Student: What surface does this binder cover? The target is a Campylobacter heme iron utilization protein of the ChuX/HutX family: MREKIKALLERNPKISLGEIAKELNISDYEVLLNLPEELCKAAGGERFGEVIKELEGWGEVLFVKNTPNFIIEFRTKIPSGRNAQGFYNFGMGAKGEESHGLGILGGHLRADAIEKIFFVTQTFMGLVTKSVQFYDKNGENIFKIYVARDEKRELSPTQVKAFEEFKAKL

The starting minibinder is: SNAENMTPADIKRDLLMLRNLLSGDAKEAEEDTDEGLHEEHKDVIALVKLFTDHPDPDISSLAKSLIRIIRASQ

Tutor: It covers a largely hydrophobic patch around target F124, M125, L127 and Y146, bordered by charged E73, R149 and R153. All structures and outcomes here come from computation rather than measurement.

Student: Binder E40, in helix 2, touches target L127 and V128, hydrogen-bonds to the V128 backbone and forms a salt bridge with R149. Is the E40D variant predicted to bind better?

Tutor: No, comparably, so the start remains the running best. The shorter aspartate loses those contacts and only grazes target G126. Binder R13 gains hydrogen bonds to target N66, T67 and P68, which may compensate.

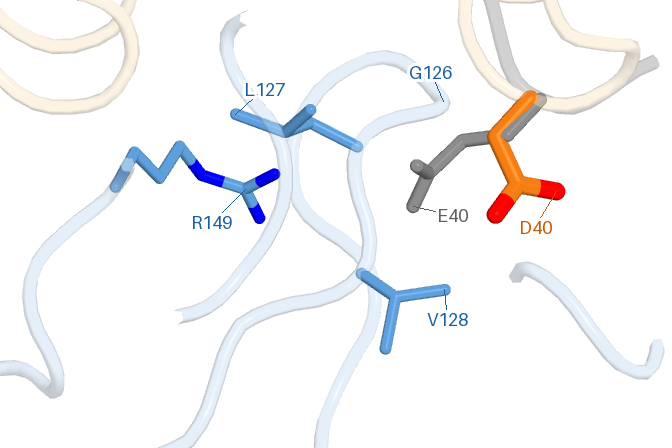
E40D beside target G126, L127, V128 and R149, with the old side chain gray, the new orange and target residues blue. Throughout, dashed lines are the polar contacts of just the one model drawn; the discussion ignores those that don't recur across predictions.

Student: Binder R13, in helix 1, rests against target I71. How does R13G compare?

Tutor: Predicted binding is similar, and R13 stays. Glycine makes no lasting contact, so this side chain seems dispensable.

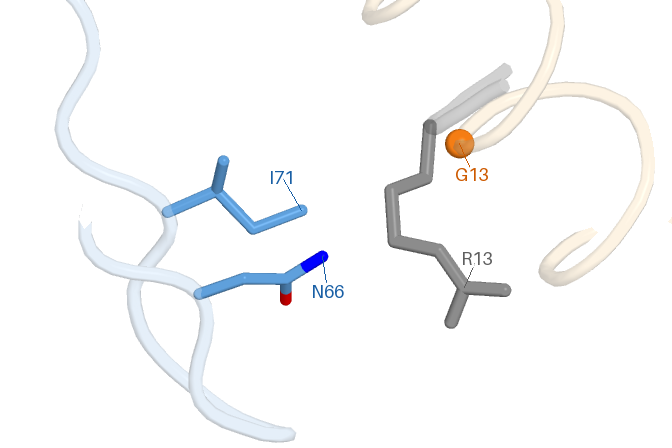
R13G near target N66 and I71.

Student: Binder L47, in helix 2, touches target M125. Is binding gained or reduced with L47N?

Tutor: Gained, in the prediction, making this the running best. Asparagine still touches M125, while binder F51 now reaches M125 and binder L18 reaches target F124. Binder I69 loosens from target R153. The polar replacement may let neighboring hydrophobic residues settle closer.

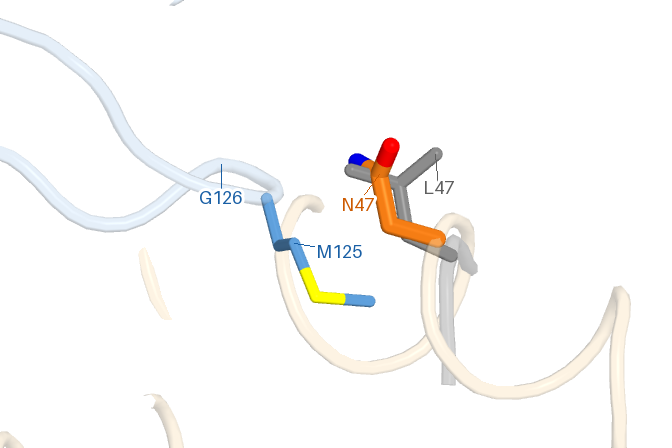
L47N beside target M125 and G126.

Student: With N47 in place, binder E40 still holds target L127, V128 and R149. Does E40D now raise, lower or preserve binding?

Tutor: It lowers predicted binding, so E40 stays. Aspartate merely brushes target G126 and V128, apparently too short for glutamate's bonds. This time binder R13 gains no hydrogen bonds, which may explain the different outcome.

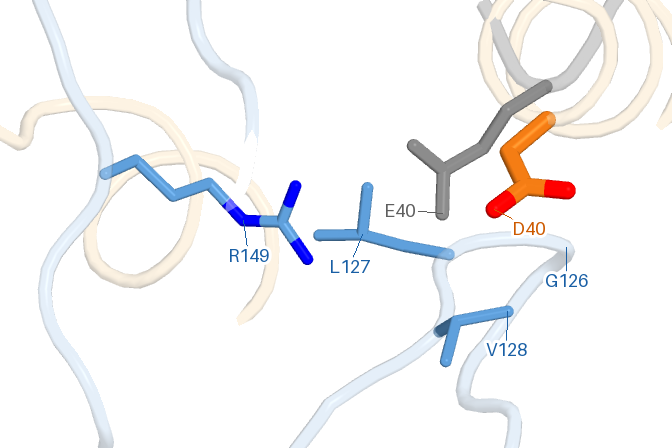
E40D near target G126, L127, V128 and R149.

Student: Binder loop residue D25 has a backbone hydrogen bond with target R153, which I69 in helix 3 grazes. What is the net effect of D25F with I69W?

Tutor: A large predicted loss, and neither is kept. The binder cannot be placed reliably, so contacts offer no explanation and neither swap can be singled out.

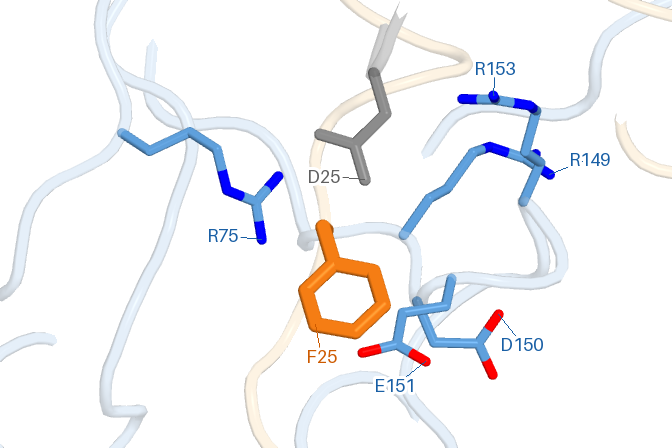
D25F, laid onto the earlier design's pose, near target R75, R149 and R153.

Student: Binder L21, in helix 1, nestles among target F124, L127, T129 and Y146, while E40 pairs with target R149. Is L21F with E40D predicted to be better?

Tutor: No, worse, and both are dropped. Phenylalanine keeps those neighbors and adds target L62, but aspartate again loses glutamate's bonds. E40D alone already hurts this design, so L21F's effect is unclear.

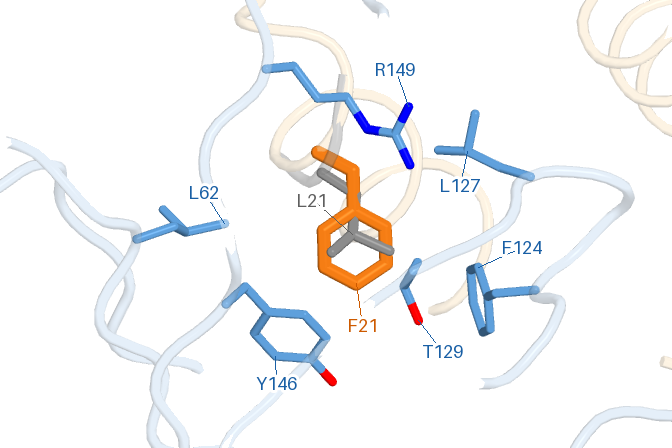
L21F among target L62, F124, L127, T129 and Y146.

Student: Binder R13 now touches target I71 and hydrogen-bonds to the P68 backbone. How does R13N compare with the running best?

Tutor: It is expected to bind comparably and is not kept. Asparagine retains only the I71 contact, again suggesting that arginine is optional.

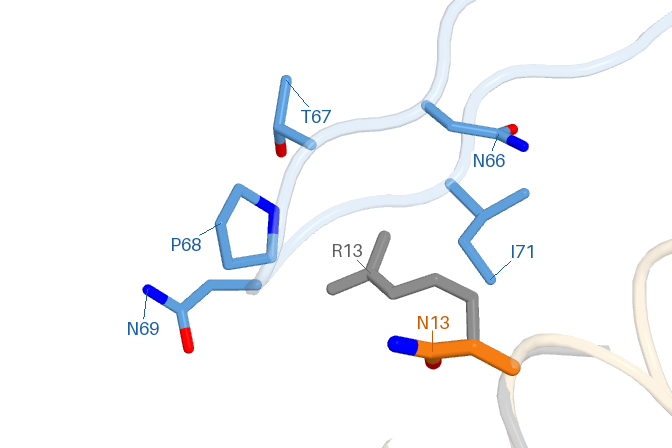
R13N near target N66, P68 and I71.

Student: In helix 1, binder L18 touches target F124, M125 and L127, and binder N20 hydrogen-bonds to target E73. Is binding gained or reduced with L18H and N20D?

Tutor: Sharply reduced in the prediction, so both are discarded. No reliable bound arrangement emerges. Histidine may suit the greasy patch poorly, and aspartate may repel E73, but their effects cannot be separated.

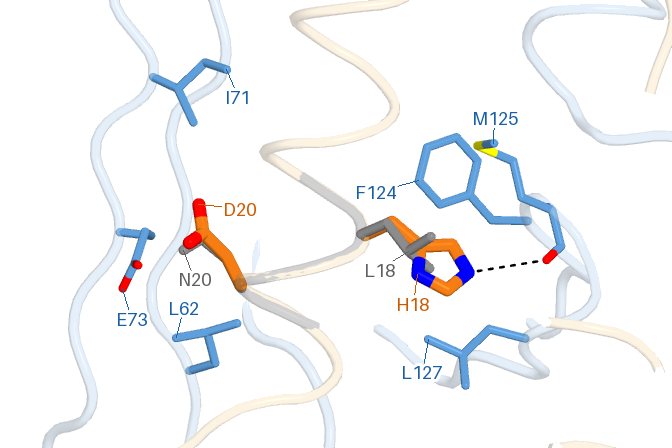
L18H and N20D with target E73, F124, M125 and L127.

Student: Binder loop residue K27 skims target R153, and E40 bonds to target V128 and R149. Does K27F with E40D raise, lower or preserve binding?

Tutor: It lowers computed binding, and neither stays. Phenylalanine finds no steady partner, and aspartate only grazes target G126. Losing glutamate could suffice to explain this.

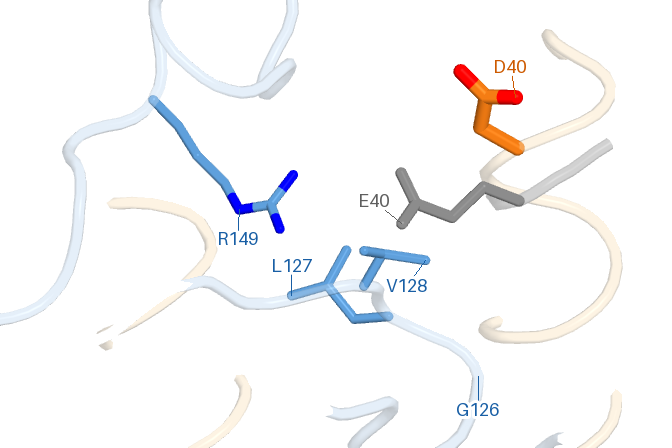
E40D alongside target G126, L127, V128 and R149.

Student: Binder L15, in helix 1, just reaches target M125. What is the net effect of L15Y?

Tutor: A large loss in predicted binding, so leucine stays. Tyrosine lies against M125 and binder N47 bonds to that residue's backbone, but binder F51 loses its hold there. The bulky ring may displace a more useful contact.

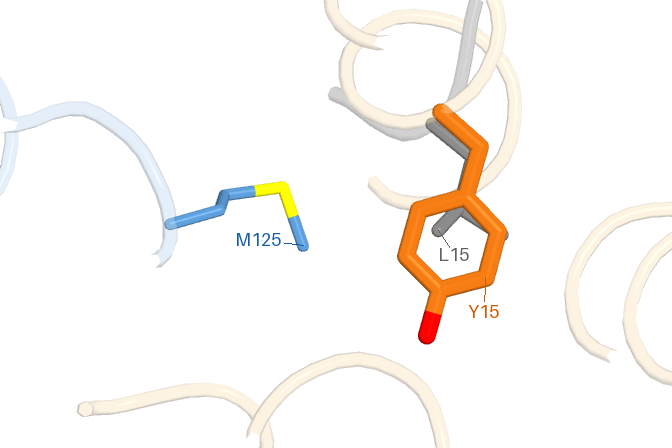
L15Y beside target M125.

Student: Binder S1, at the chain's tip, has no steady partner. Is S1L predicted to bind better?

Tutor: No, about equally, and it is not adopted. Leucine only brushes target E19 and M125, probably too loosely to matter.

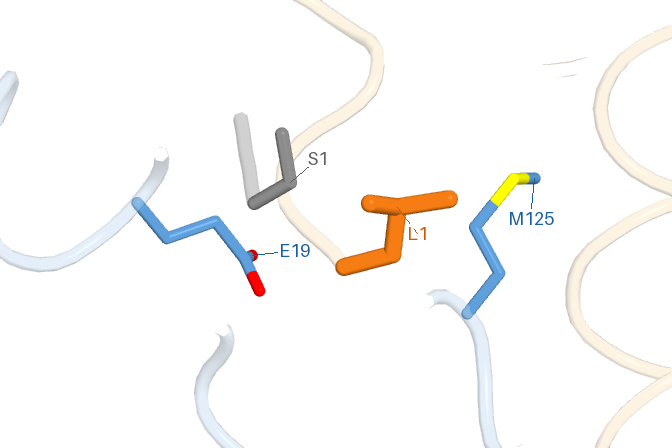
S1L near target E19 and M125.

Student: Binder E40 bonds to target V128 and R149, and S73 in helix 3 leans on target R153. How does E40M with S73Q compare?

Tutor: It is predicted to bind worse, and both are dropped. Methionine touches target L127 and V128 without the hydrogen bond or salt bridge, while glutamine skims target E151 and R153. The missing bonds are a plausible cause, though S73Q may contribute.

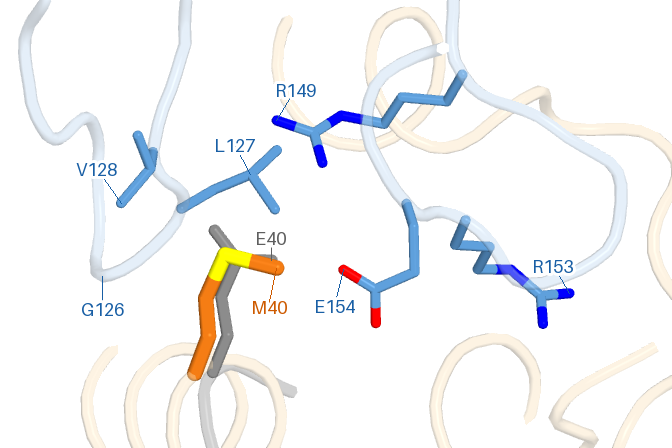
E40M near target L127, V128 and R149.

Student: Binder N20 hydrogen-bonds to target E73, while binder loop residue A26 has no steady contact. Is binding gained or reduced with N20A and A26G?

Tutor: A gain is predicted, and both join the running best. Alanine touches E73 without the hydrogen bond, glycine grazes target R153, and binder L16 meets target I71. A smaller side chain or a more flexible loop may improve the fit, but neither swap is tested alone.

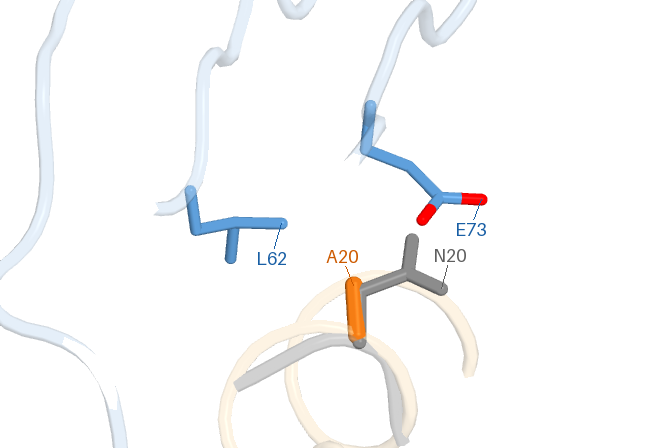
N20A beside target L62 and E73.

Student: Consider L16F, at that helix 1 contact with target I71. Does it raise, lower or preserve binding?

Tutor: It preserves predicted binding, and leucine stays. The ring also touches I71, so extra bulk seems to add little.

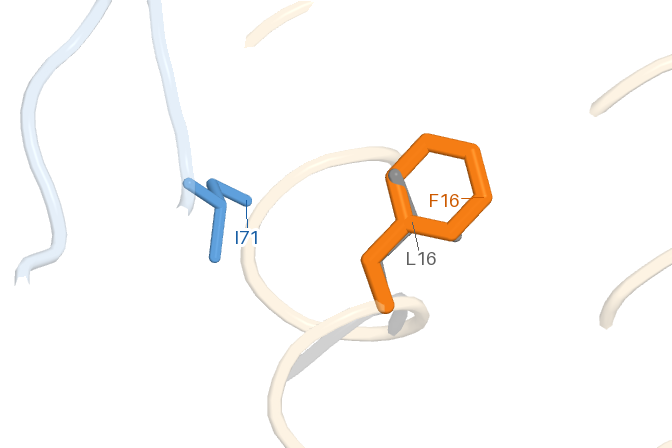
L16F beside target I71.

Student: Binder N2, near the chain's tip, has a backbone hydrogen bond with target E19. What is the net effect of N2K?

Tutor: Essentially none is predicted, so N2 stays. Lysine forms a salt bridge with E19, perhaps worth little on a mobile, water-exposed end.

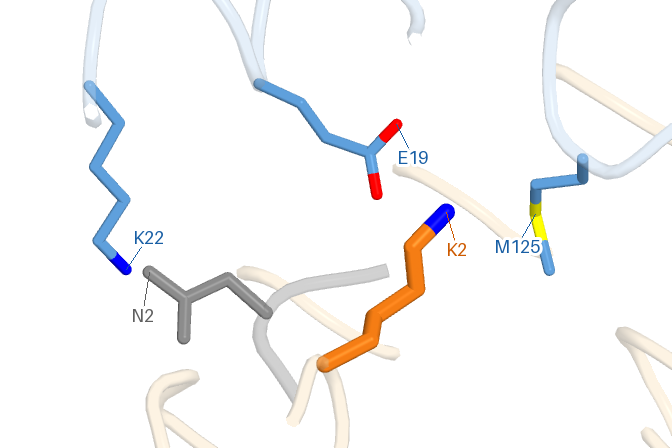
N2K near target E19 and K22.

Student: In helix 1, binder A20 touches target E73, and binder L22 touches target L127 and R153. Is A20R with L22E predicted to be better?

Tutor: No, far worse, and neither is kept. Arginine contacts target L62 and E73, glutamate keeps L127 and has a backbone hydrogen bond with R153, and binder L16 loses target I71. Neither new charge forms a salt bridge. Crowding or charge against hydrophobic surface could be responsible.

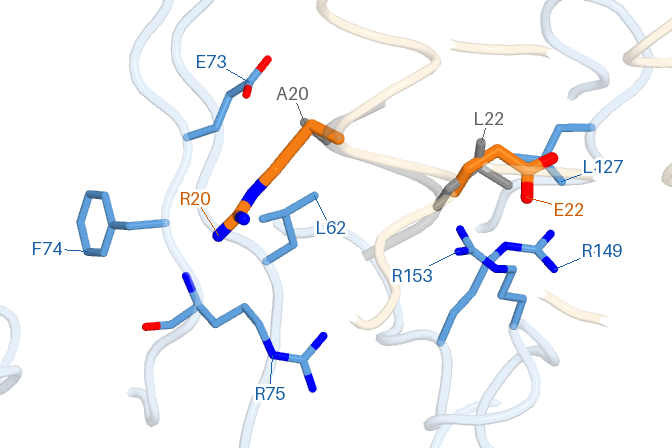
A20R and L22E among target L62, E73, L127 and R153.

Student: Binder S23, in the loop after helix 1, hydrogen-bonds to target R75. How does S23G compare with the running best?

Tutor: It is predicted to bind better and is kept. Glycine has a backbone hydrogen bond with R75. At target R153, binder G24 gains a backbone hydrogen bond and I69 regains contact, while L22's packing and S73's hydrogen bond are lost. Binder M17 also leaves target Y146. Glycine may let the loop turn more comfortably.

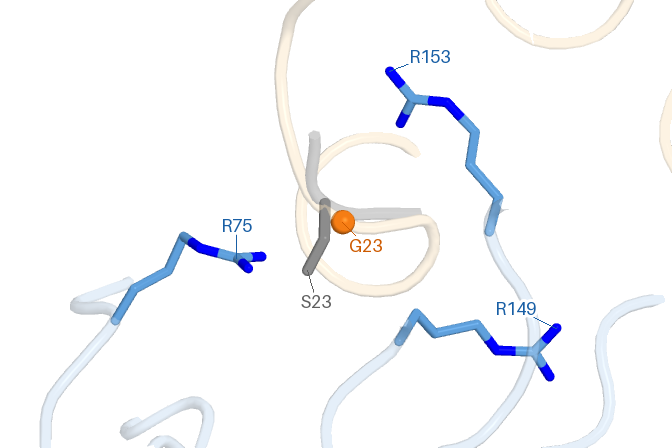
S23G near target R75, R149 and R153.

Student: Which design is best overall?

Tutor: The one carrying L47N, N20A, A26G and S23G, which has a confidently modelled interface and is predicted to bind far better than the start: SNAENMTPADIKRDLLMLRALLGGDGKEAEEDTDEGLHEEHKDVIANVKLFTDHPDPDISSLAKSLIRIIRASQ

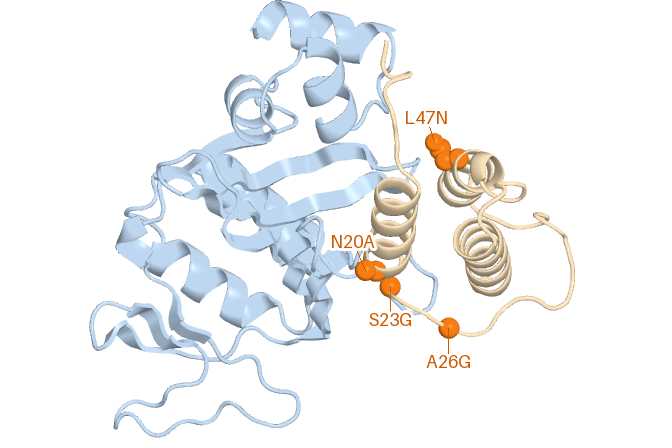
The final complex, with the target pale blue, the binder pale orange and side chains that differ from the start as orange spheres.

Student: What does this target want from a binder?

Tutor: The predictions favor a hydrophobic center, with binder M17, L18, L21, L22, V44 and F51 covering target V64, F124, M125, L127 and Y146. At the rim, they favor glutamate at binder position 40, long enough to bond with both target V128 and R149. They also favor asparagine at 47, glycine at 23 and, as a pair, alanine at 20 with glycine at 26, leaving the binder's loop close to target R75 and R153.

Binder positions 1, 2, 13 and 16 tolerate the swaps tried without benefit. The predictions argue against shortening E40 or placing tyrosine at 15. Less certainly, since these swaps come in pairs, they disfavor removing the charge at 40, polar residues at 18 and 22, charges at 20, and large aromatics at 25 and 69.